Q: A tyrosine sits among the nonpolar side chains of a largely helical site on the Metanogen output domain-containing protein from a Chloroflexota bacterium. That protein is our target, and we start from a 63-residue minibinder.

Target: MAELNIPKVELQEAIQLALATWGQMCDASFQALADRFGAEEAIEILRPHLEKVGEPAPIFAEMMGITGNDATTIASLFCLYEQEVLKVEGKVTEASPDRVVKESYQCPFQSLSPGFCQAFTLVAEGMGKAINPEYKITTTKMMTAGDSHCEWIIEKK

Starting binder: SIDMLPSFFFFFPMMLIIILQRIEEGDPEGEKLLEKLMDLKPKAFDFMEENPDGTNKEFRKSL

Computed backbone of the complex, before any changes:
């Protein structure tokens, strides 16, 4: 009788494998769309769909005790996911009710395409709009595009 | 609802990851958060089934 070797995987290792798989599949799907329509058109096709993904953000922010409706509220939710799920190393460089700036120096997705980061920004914009539509989220630097670090800004429109 | 389903598959795994890590670290809030998430899950699916055109905003108000 042949016996299967099914290695055990620790929780943190399983999370990192799932993130890597998810990131690669999303990036490959974006590349397929971009190959056919060009990168800019691919983003605009995805925009309404990916912004909708972010819409339940207030439910989950509230569950985690993240309350309010200003730039610091939106940033706290983003940093919660970046820190606790993605294990991003970064630093908040400005923080006020009207404006938050966050730098990131390492990211599990930093070897993927710039299109992946642009697409992920659409989900973040949907999350921010759901909390307060008076704010916008802009990704201003991307390691995937060759910048030395990533940077996003949340600010009042 | 079609609009709610992708959001559910995005947020629930992320929340579960956060919560399970807190439980593994011995954070007493982790078990409480898991109970909240597990209570929310059937409510979300029931709402989606009962409201084919329902939105996430409408679901939030129903809570």
């Amino acid at each position: 009788m042949a016996e299967l070797n099914i290695p055990k995987v620790e929780l943190q290792e399983a999370i990192q494998l799932a993130l890597a798989t998810w990131g690669q599949m999303c990036d490959a799907s974006f590349q397929a769309l971009a190959d056919r329509f060009g990168a800019e058109e691919a983003i605009e096709i995805l925009r309404p769909h990916l912004e909708k993904v972010g819409e339940p953000a207030p439910i989950f922010a509230e569950m985690m005790g993240i309350t309010g409706n200003d730039a610091t509220t939106i940033a706290s939710l983003f940093c919660l996911y970046e820190q606790e799920v993605l294990k991003v190393e970064g630093k908040v460089t400005e923080a006020s009710p009207d404006r938050v700036v966050k730098e990131s120096y390492q990211c599990p997705f930093q070897s993927l395409s710039p299109g992946f980061c642009q697409a992920f920004t659409l989900v973040a914009e949907g999350m921010g709009k759901a909390i307060n539509p008076e704010y916008k989220i802009t990704t201003t630097k991307m390691m995937t595009a060759g910048d030395s670090h990533c940077e996003w800004i949340i600010e009042k429109k | 609802s079609i609009d709610m389903l992708p959001s559910f598959f995005f947020f629930f795994p992320m929340m579960l990851i956060i919560i399970l890590q807190r439980i593994e670290e011995g954070d007493p809030e982790g078990e409480k958060l898991l109970e909240k998430l597990m209570d929310l899950k059937p409510k979300a699916f029931d709402f989606m089934e009962e409201n084919p055109d329902g939105t996430n905003k409408e679901f939030r108000k129903s809570l």

How do they meet?

A: The binder's first helix lies across the target's Tyr81, Phe60 and Val85, while its second and third helices cover the area around Ile59. Every structure and binding effect here is computed, not measured. Each round tests a substitution against the reference, the best design so far.

Q: The first round changes binder Ser7 to Ala. The serine touches target Val53 and Pro56 and hydrogen-bonds to the backbone of Lys52 and Val53. What happens?

A: Predicted binding is about the same, so the reference stands. Alanine gives up the hydrogen bonds but still touches Val53 and Pro56, suggesting the hydroxyl adds little overall.

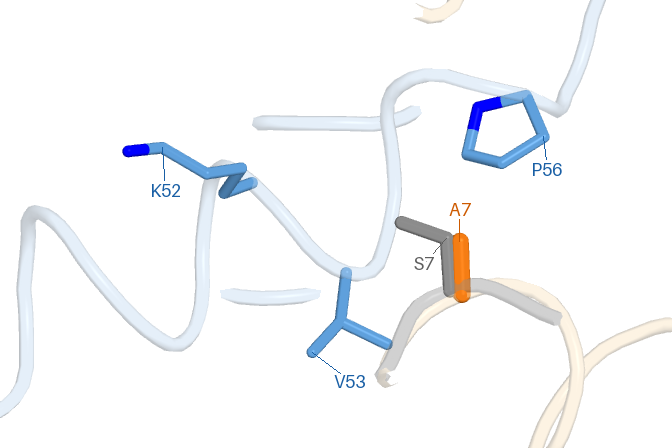
Ser7 to Ala near target Lys52, Val53 and Pro56, with the old side chain gray, the new one orange and target residues blue. The close-ups each come from a single predicted structure, whose polar contacts are dashed; the text counts only contacts that most of the models share.

Q: What about binder Phe11 to His? Its ring lies against target Gly54, Pro56, Ala57, Phe60, Tyr81 and Met127.

A: This is predicted to stabilize the complex and becomes the reference. Histidine keeps most of those neighbors and hydrogen-bonds to Tyr81 and the Val53 backbone, probably satisfying polar groups that phenylalanine cannot. Binder Ser7 meanwhile loses its backbone hydrogen bonds.

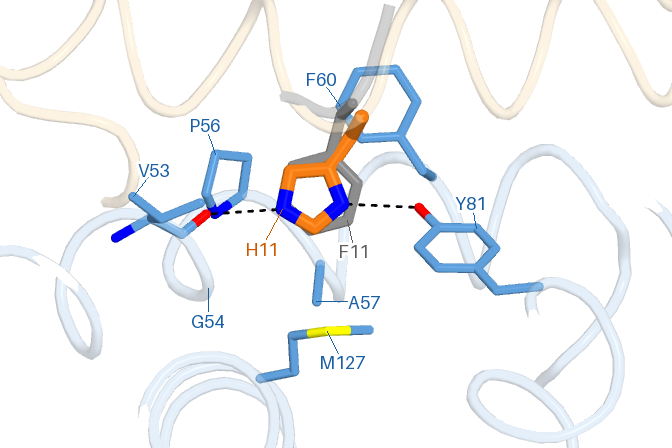
Phe11 to His among target Val53, Pro56, Phe60, Tyr81 and Met127.

Q: Binder Met14 rests on target Tyr81 and Val85. How does Met14 to Glu fare?

A: It ranks far lower. Glutamate reaches the same residues, but likely pays heavily for shedding water from its charge in nonpolar surroundings.

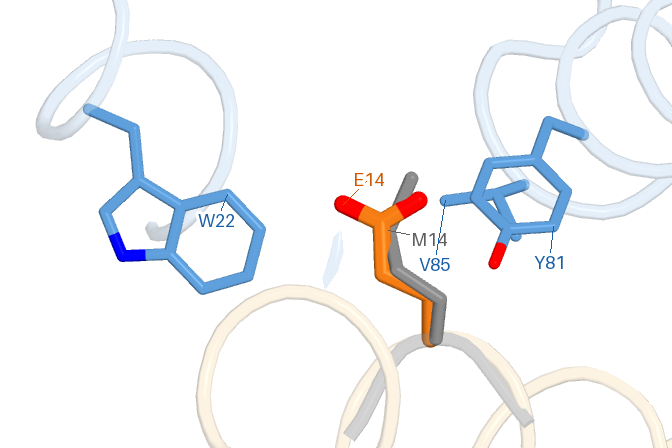
Met14 to Glu beside target Trp22, Tyr81 and Val85.

Q: And binder Asn56 to Ala, where the asparagine touches target Glu55 and Pro56?

A: It is predicted to be harmless, though no gain, and is not kept. Alanine touches both residues too, so the amide seems dispensable.

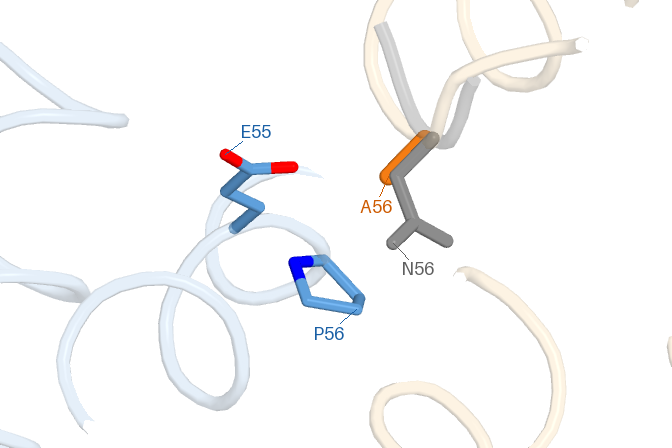
Asn56 to Ala beside target Glu55 and Pro56.

Q: Binder Arg22 only grazes target Met64 and Leu80. What does Arg22 to Ile do?

A: Predicted binding is weaker. Isoleucine just brushes Met64, and such faint contacts do not explain the decline.

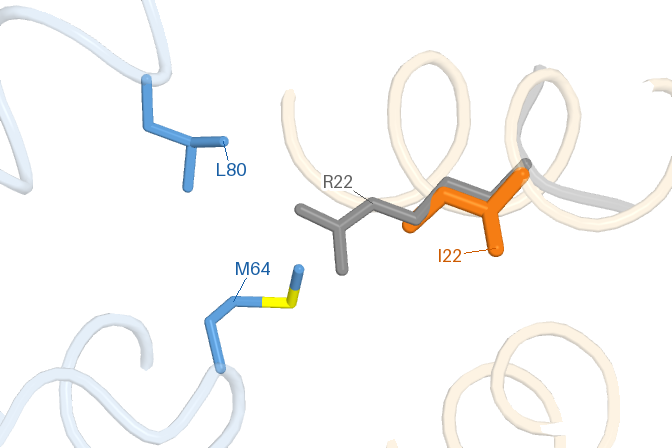
Arg22 to Ile near target Met64 and Leu80.

Q: Back at binder Asn56, next to target Glu55 and Pro56, what about Asn56 to Glu?

A: The design ranks lower. Glutamate keeps both contacts but brings a negative charge beside Glu55. Repulsion would explain why neutral alanine is tolerated and glutamate is not.

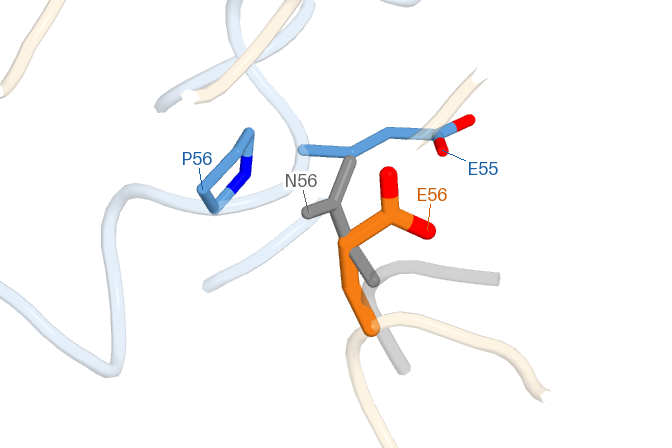
Asn56 to Glu beside target Glu55 and Pro56.

Q: Binder Gln21 hydrogen-bonds to target Gln12, Lys87 and the Glu84 backbone. What follows from Gln21 to Phe?

A: That is predicted to destabilize the complex. The ring meets Leu11, Gln12, Ile15 and Lys87, but this packing apparently cannot repay the lost hydrogen bonds.

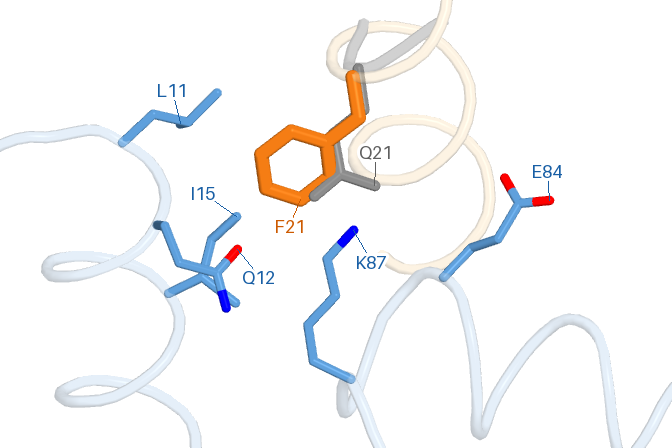
Gln21 to Phe among target Leu11, Gln12, Ile15, Glu84 and Lys87.

Q: In the binder's second helix, Leu40 sits against target Ile59 and Phe60. How about Leu40 to Gln?

A: Predicted binding is much weaker. Glutamine has the same neighbors, which offer its amide no side-chain hydrogen bond, a likely penalty. Binder Asp3 also loses its salt bridge to target Lys52.

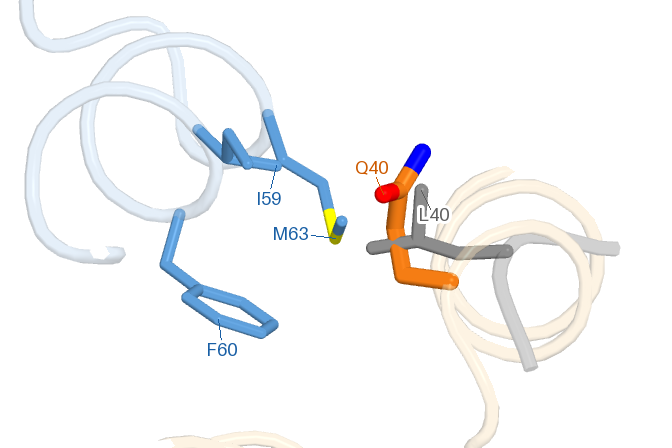
Leu40 to Gln beside target Ile59, Phe60 and Met63.

Q: Binder Ser7 to Ala comes up again, now alongside His11. The serine touches target Val53 and Pro56. What is the result?

A: This time it is predicted to be helpful, and it joins His11 in the reference. Alanine keeps both contacts. With the serine's backbone hydrogen bonds already gone, a nonpolar, helix-favoring residue plausibly costs nothing and fits better. A substitution's value can depend on its neighbors.

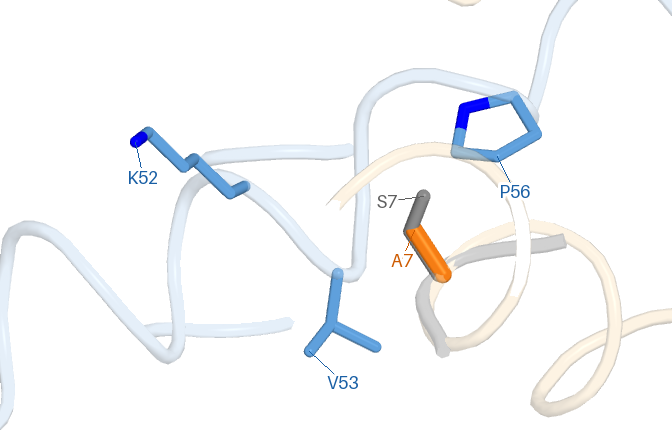
Ser7 to Ala near target Lys52, Val53 and Pro56.

Q: Binder Phe12 makes only glancing contact with target Phe60. What about Phe12 to Ile?

A: It ranks far lower, even though isoleucine sits more firmly against Phe60. The contacts do not account for this; the ring may support the binder's own fold.

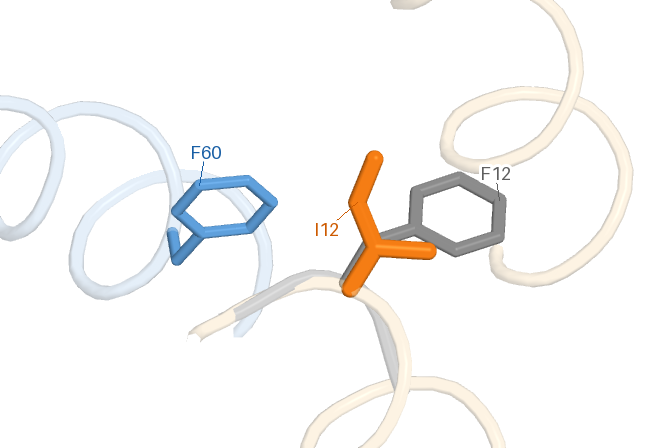
Phe12 to Ile near target Phe60.

Q: What if binder Met14, on target Tyr81 and Val85, becomes Arg?

A: Met14 to Arg is predicted to be very harmful. Arginine retains both contacts, while binder Gln21 loses its hydrogen bond to target Gln12. Since glutamate also fares badly, this spot seems to reject charge of either sign.

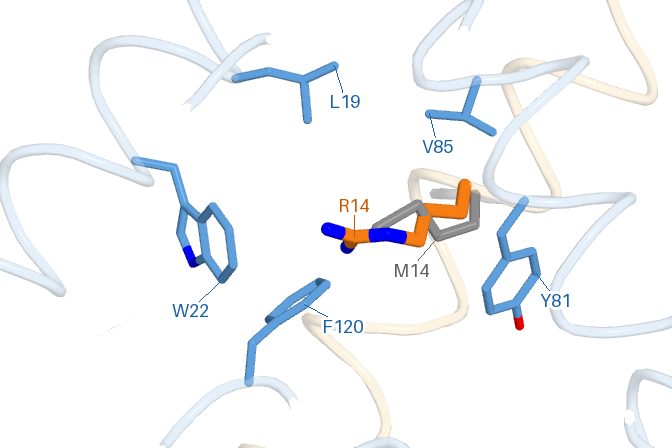
Met14 to Arg among target Leu19, Trp22, Tyr81, Val85 and Phe120.

Q: Binder Leu37 contacts target Phe60 and Met63. How does Leu37 to Phe compare?

A: Predicted binding hardly changes, and leucine stays. The ring leaves Phe60 and only skims Met63, so close packing here may be inessential.

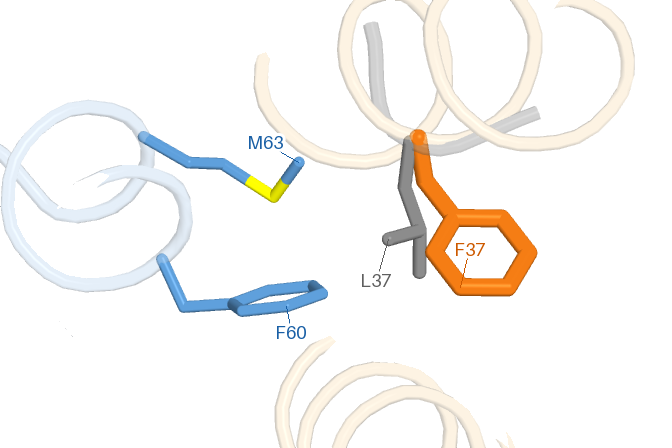
Leu37 to Phe near target Phe60 and Met63.

Q: In the binder's third helix, Arg60 lies on target Pro58 and Ile59 and forms a salt bridge with Glu62. What does Arg60 to His bring?

A: Predicted binding is stronger, and His60 enters the reference. Histidine keeps the Pro58 and Ile59 contacts and hydrogen-bonds to Glu62. A compact ring may serve these partners with less loss of flexibility than a long arginine.

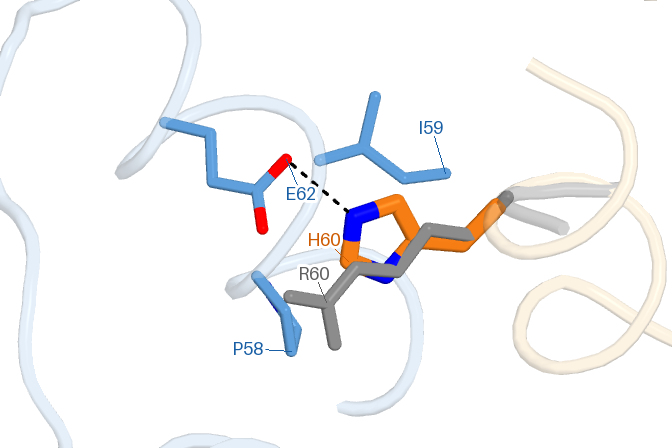
Arg60 to His beside target Pro58, Ile59 and Glu62.

Q: Binder Lys36 leans on target Met63. What about Lys36 to Ile?

A: The design ranks much lower. Isoleucine still touches Met63, but binder Ile19 loses target Met64 and binder Leu37 loses target Phe60. The branched side chain perhaps shifts how the helices sit.

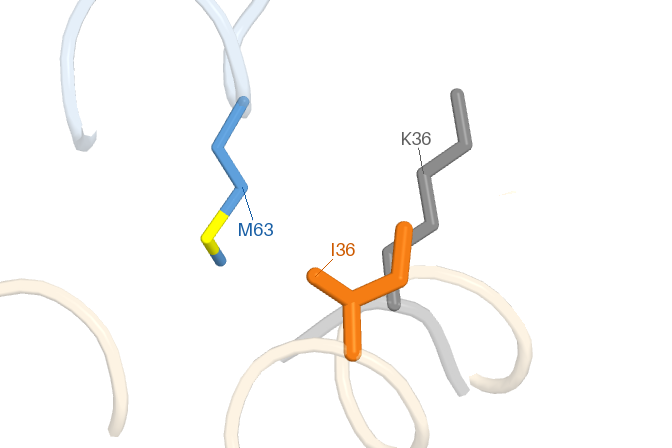
Lys36 to Ile beside target Met63.

Q: Binder His60 touches target Pro58 and Ile59 and hydrogen-bonds to Glu62. What happens with His60 to Ser?

A: It is predicted to destabilize the complex greatly. Serine holds only Ile59 and is probably too short to reach Pro58 and Glu62, which both histidine and arginine engage.

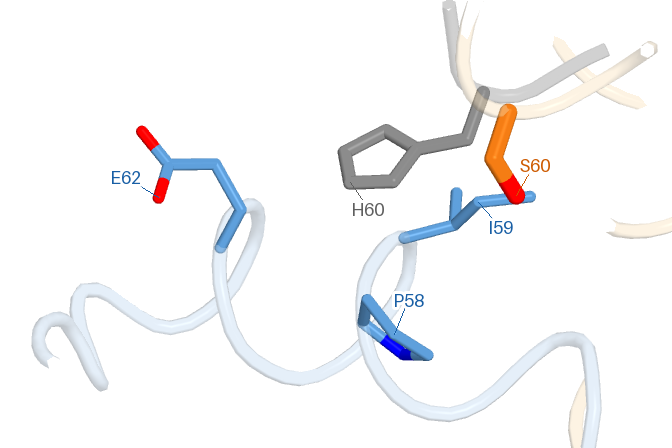
His60 to Ser near target Pro58, Ile59 and Glu62.

Q: And binder Lys57 to Ala? The lysine has no lasting contact with the target.

A: The ranking is essentially level, so the reference is unchanged. Alanine makes no stable contact either, as fits a position outside the interface.

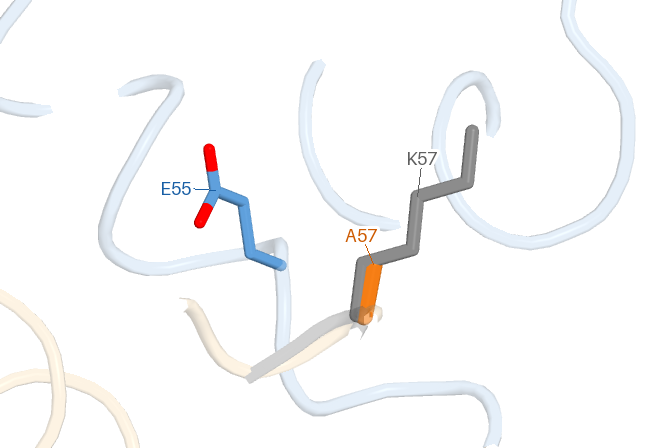
Lys57 to Ala with target Glu55.

Q: Binder Phe8 rests against target Phe60. How does Phe8 to Tyr do?

A: It is predicted to be harmful. Tyrosine keeps Phe60 and adds Pro56, but binder Met15, Ile18 and Ile19 lose contact with target Met63, Glu84 and Met64, respectively. Accommodating the hydroxyl may nudge the first helix.

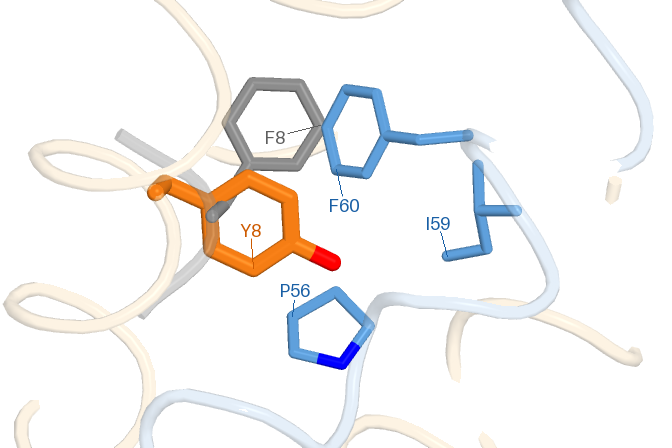
Phe8 to Tyr near target Pro56, Ile59 and Phe60.

Q: Binder Phe10 touches target Val53 and Val123. What about Phe10 to Trp?

A: Predicted binding is much the same, and phenylalanine stays. Tryptophan additionally reaches Tyr81 and Phe120, while binder Leu40 loses target Phe60. There seems to be room for the larger ring, but no net benefit.

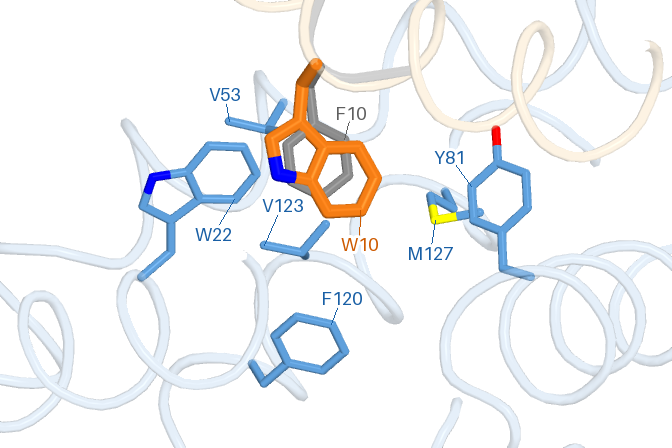
Phe10 to Trp among target Val53, Tyr81, Phe120 and Val123.

Q: Which design is best overall?

A: The one carrying Phe11 to His, Ser7 to Ala and Arg60 to His. It ranks far higher than the start, and its interface is predicted with confidence.

Final binder: SIDMLPAFFFHFPMMLIIILQRIEEGDPEGEKLLEKLMDLKPKAFDFMEENPDGTNKEFHKSL

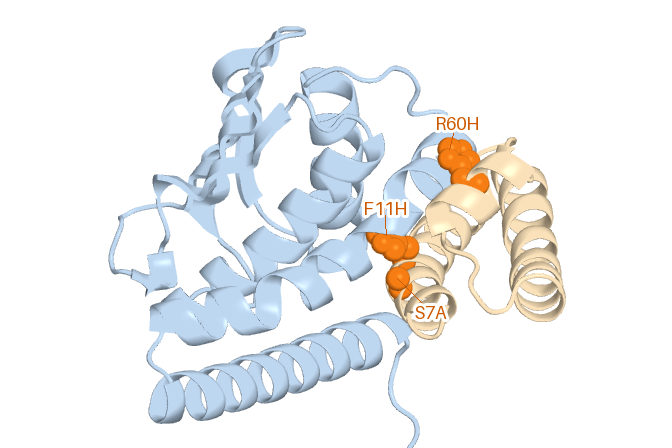
The final complex, with the target pale blue, the binder pale orange and side chains that differ from the start as orange spheres.

Q: What does this target want from a binder?

A: The predictions favor a nonpolar core with precisely placed polar partners. Binder Met14 covers target Tyr81 and Val85, and binder Leu40 covers target Ile59 and Phe60. Binder Met15 and Ile18 extend that core, though they are untested. Histidine is favored at binder position 11, bonding to target Tyr81 and the Val53 backbone, with alanine nearby at 7. It is also favored at 60, spanning target Pro58, Ile59 and Glu62. Binder Gln21 supplies hydrogen bonds at the polar edge.

The predictions argue against charge at binder position 14, a polar amide at 40, an acid at 56, a nonpolar ring at 21 and a short side chain at 60. They also favor leaving binder Phe8, Phe12, Arg22 and Lys36 alone despite their modest contacts, while extra bulk at 10 or 37 earns nothing.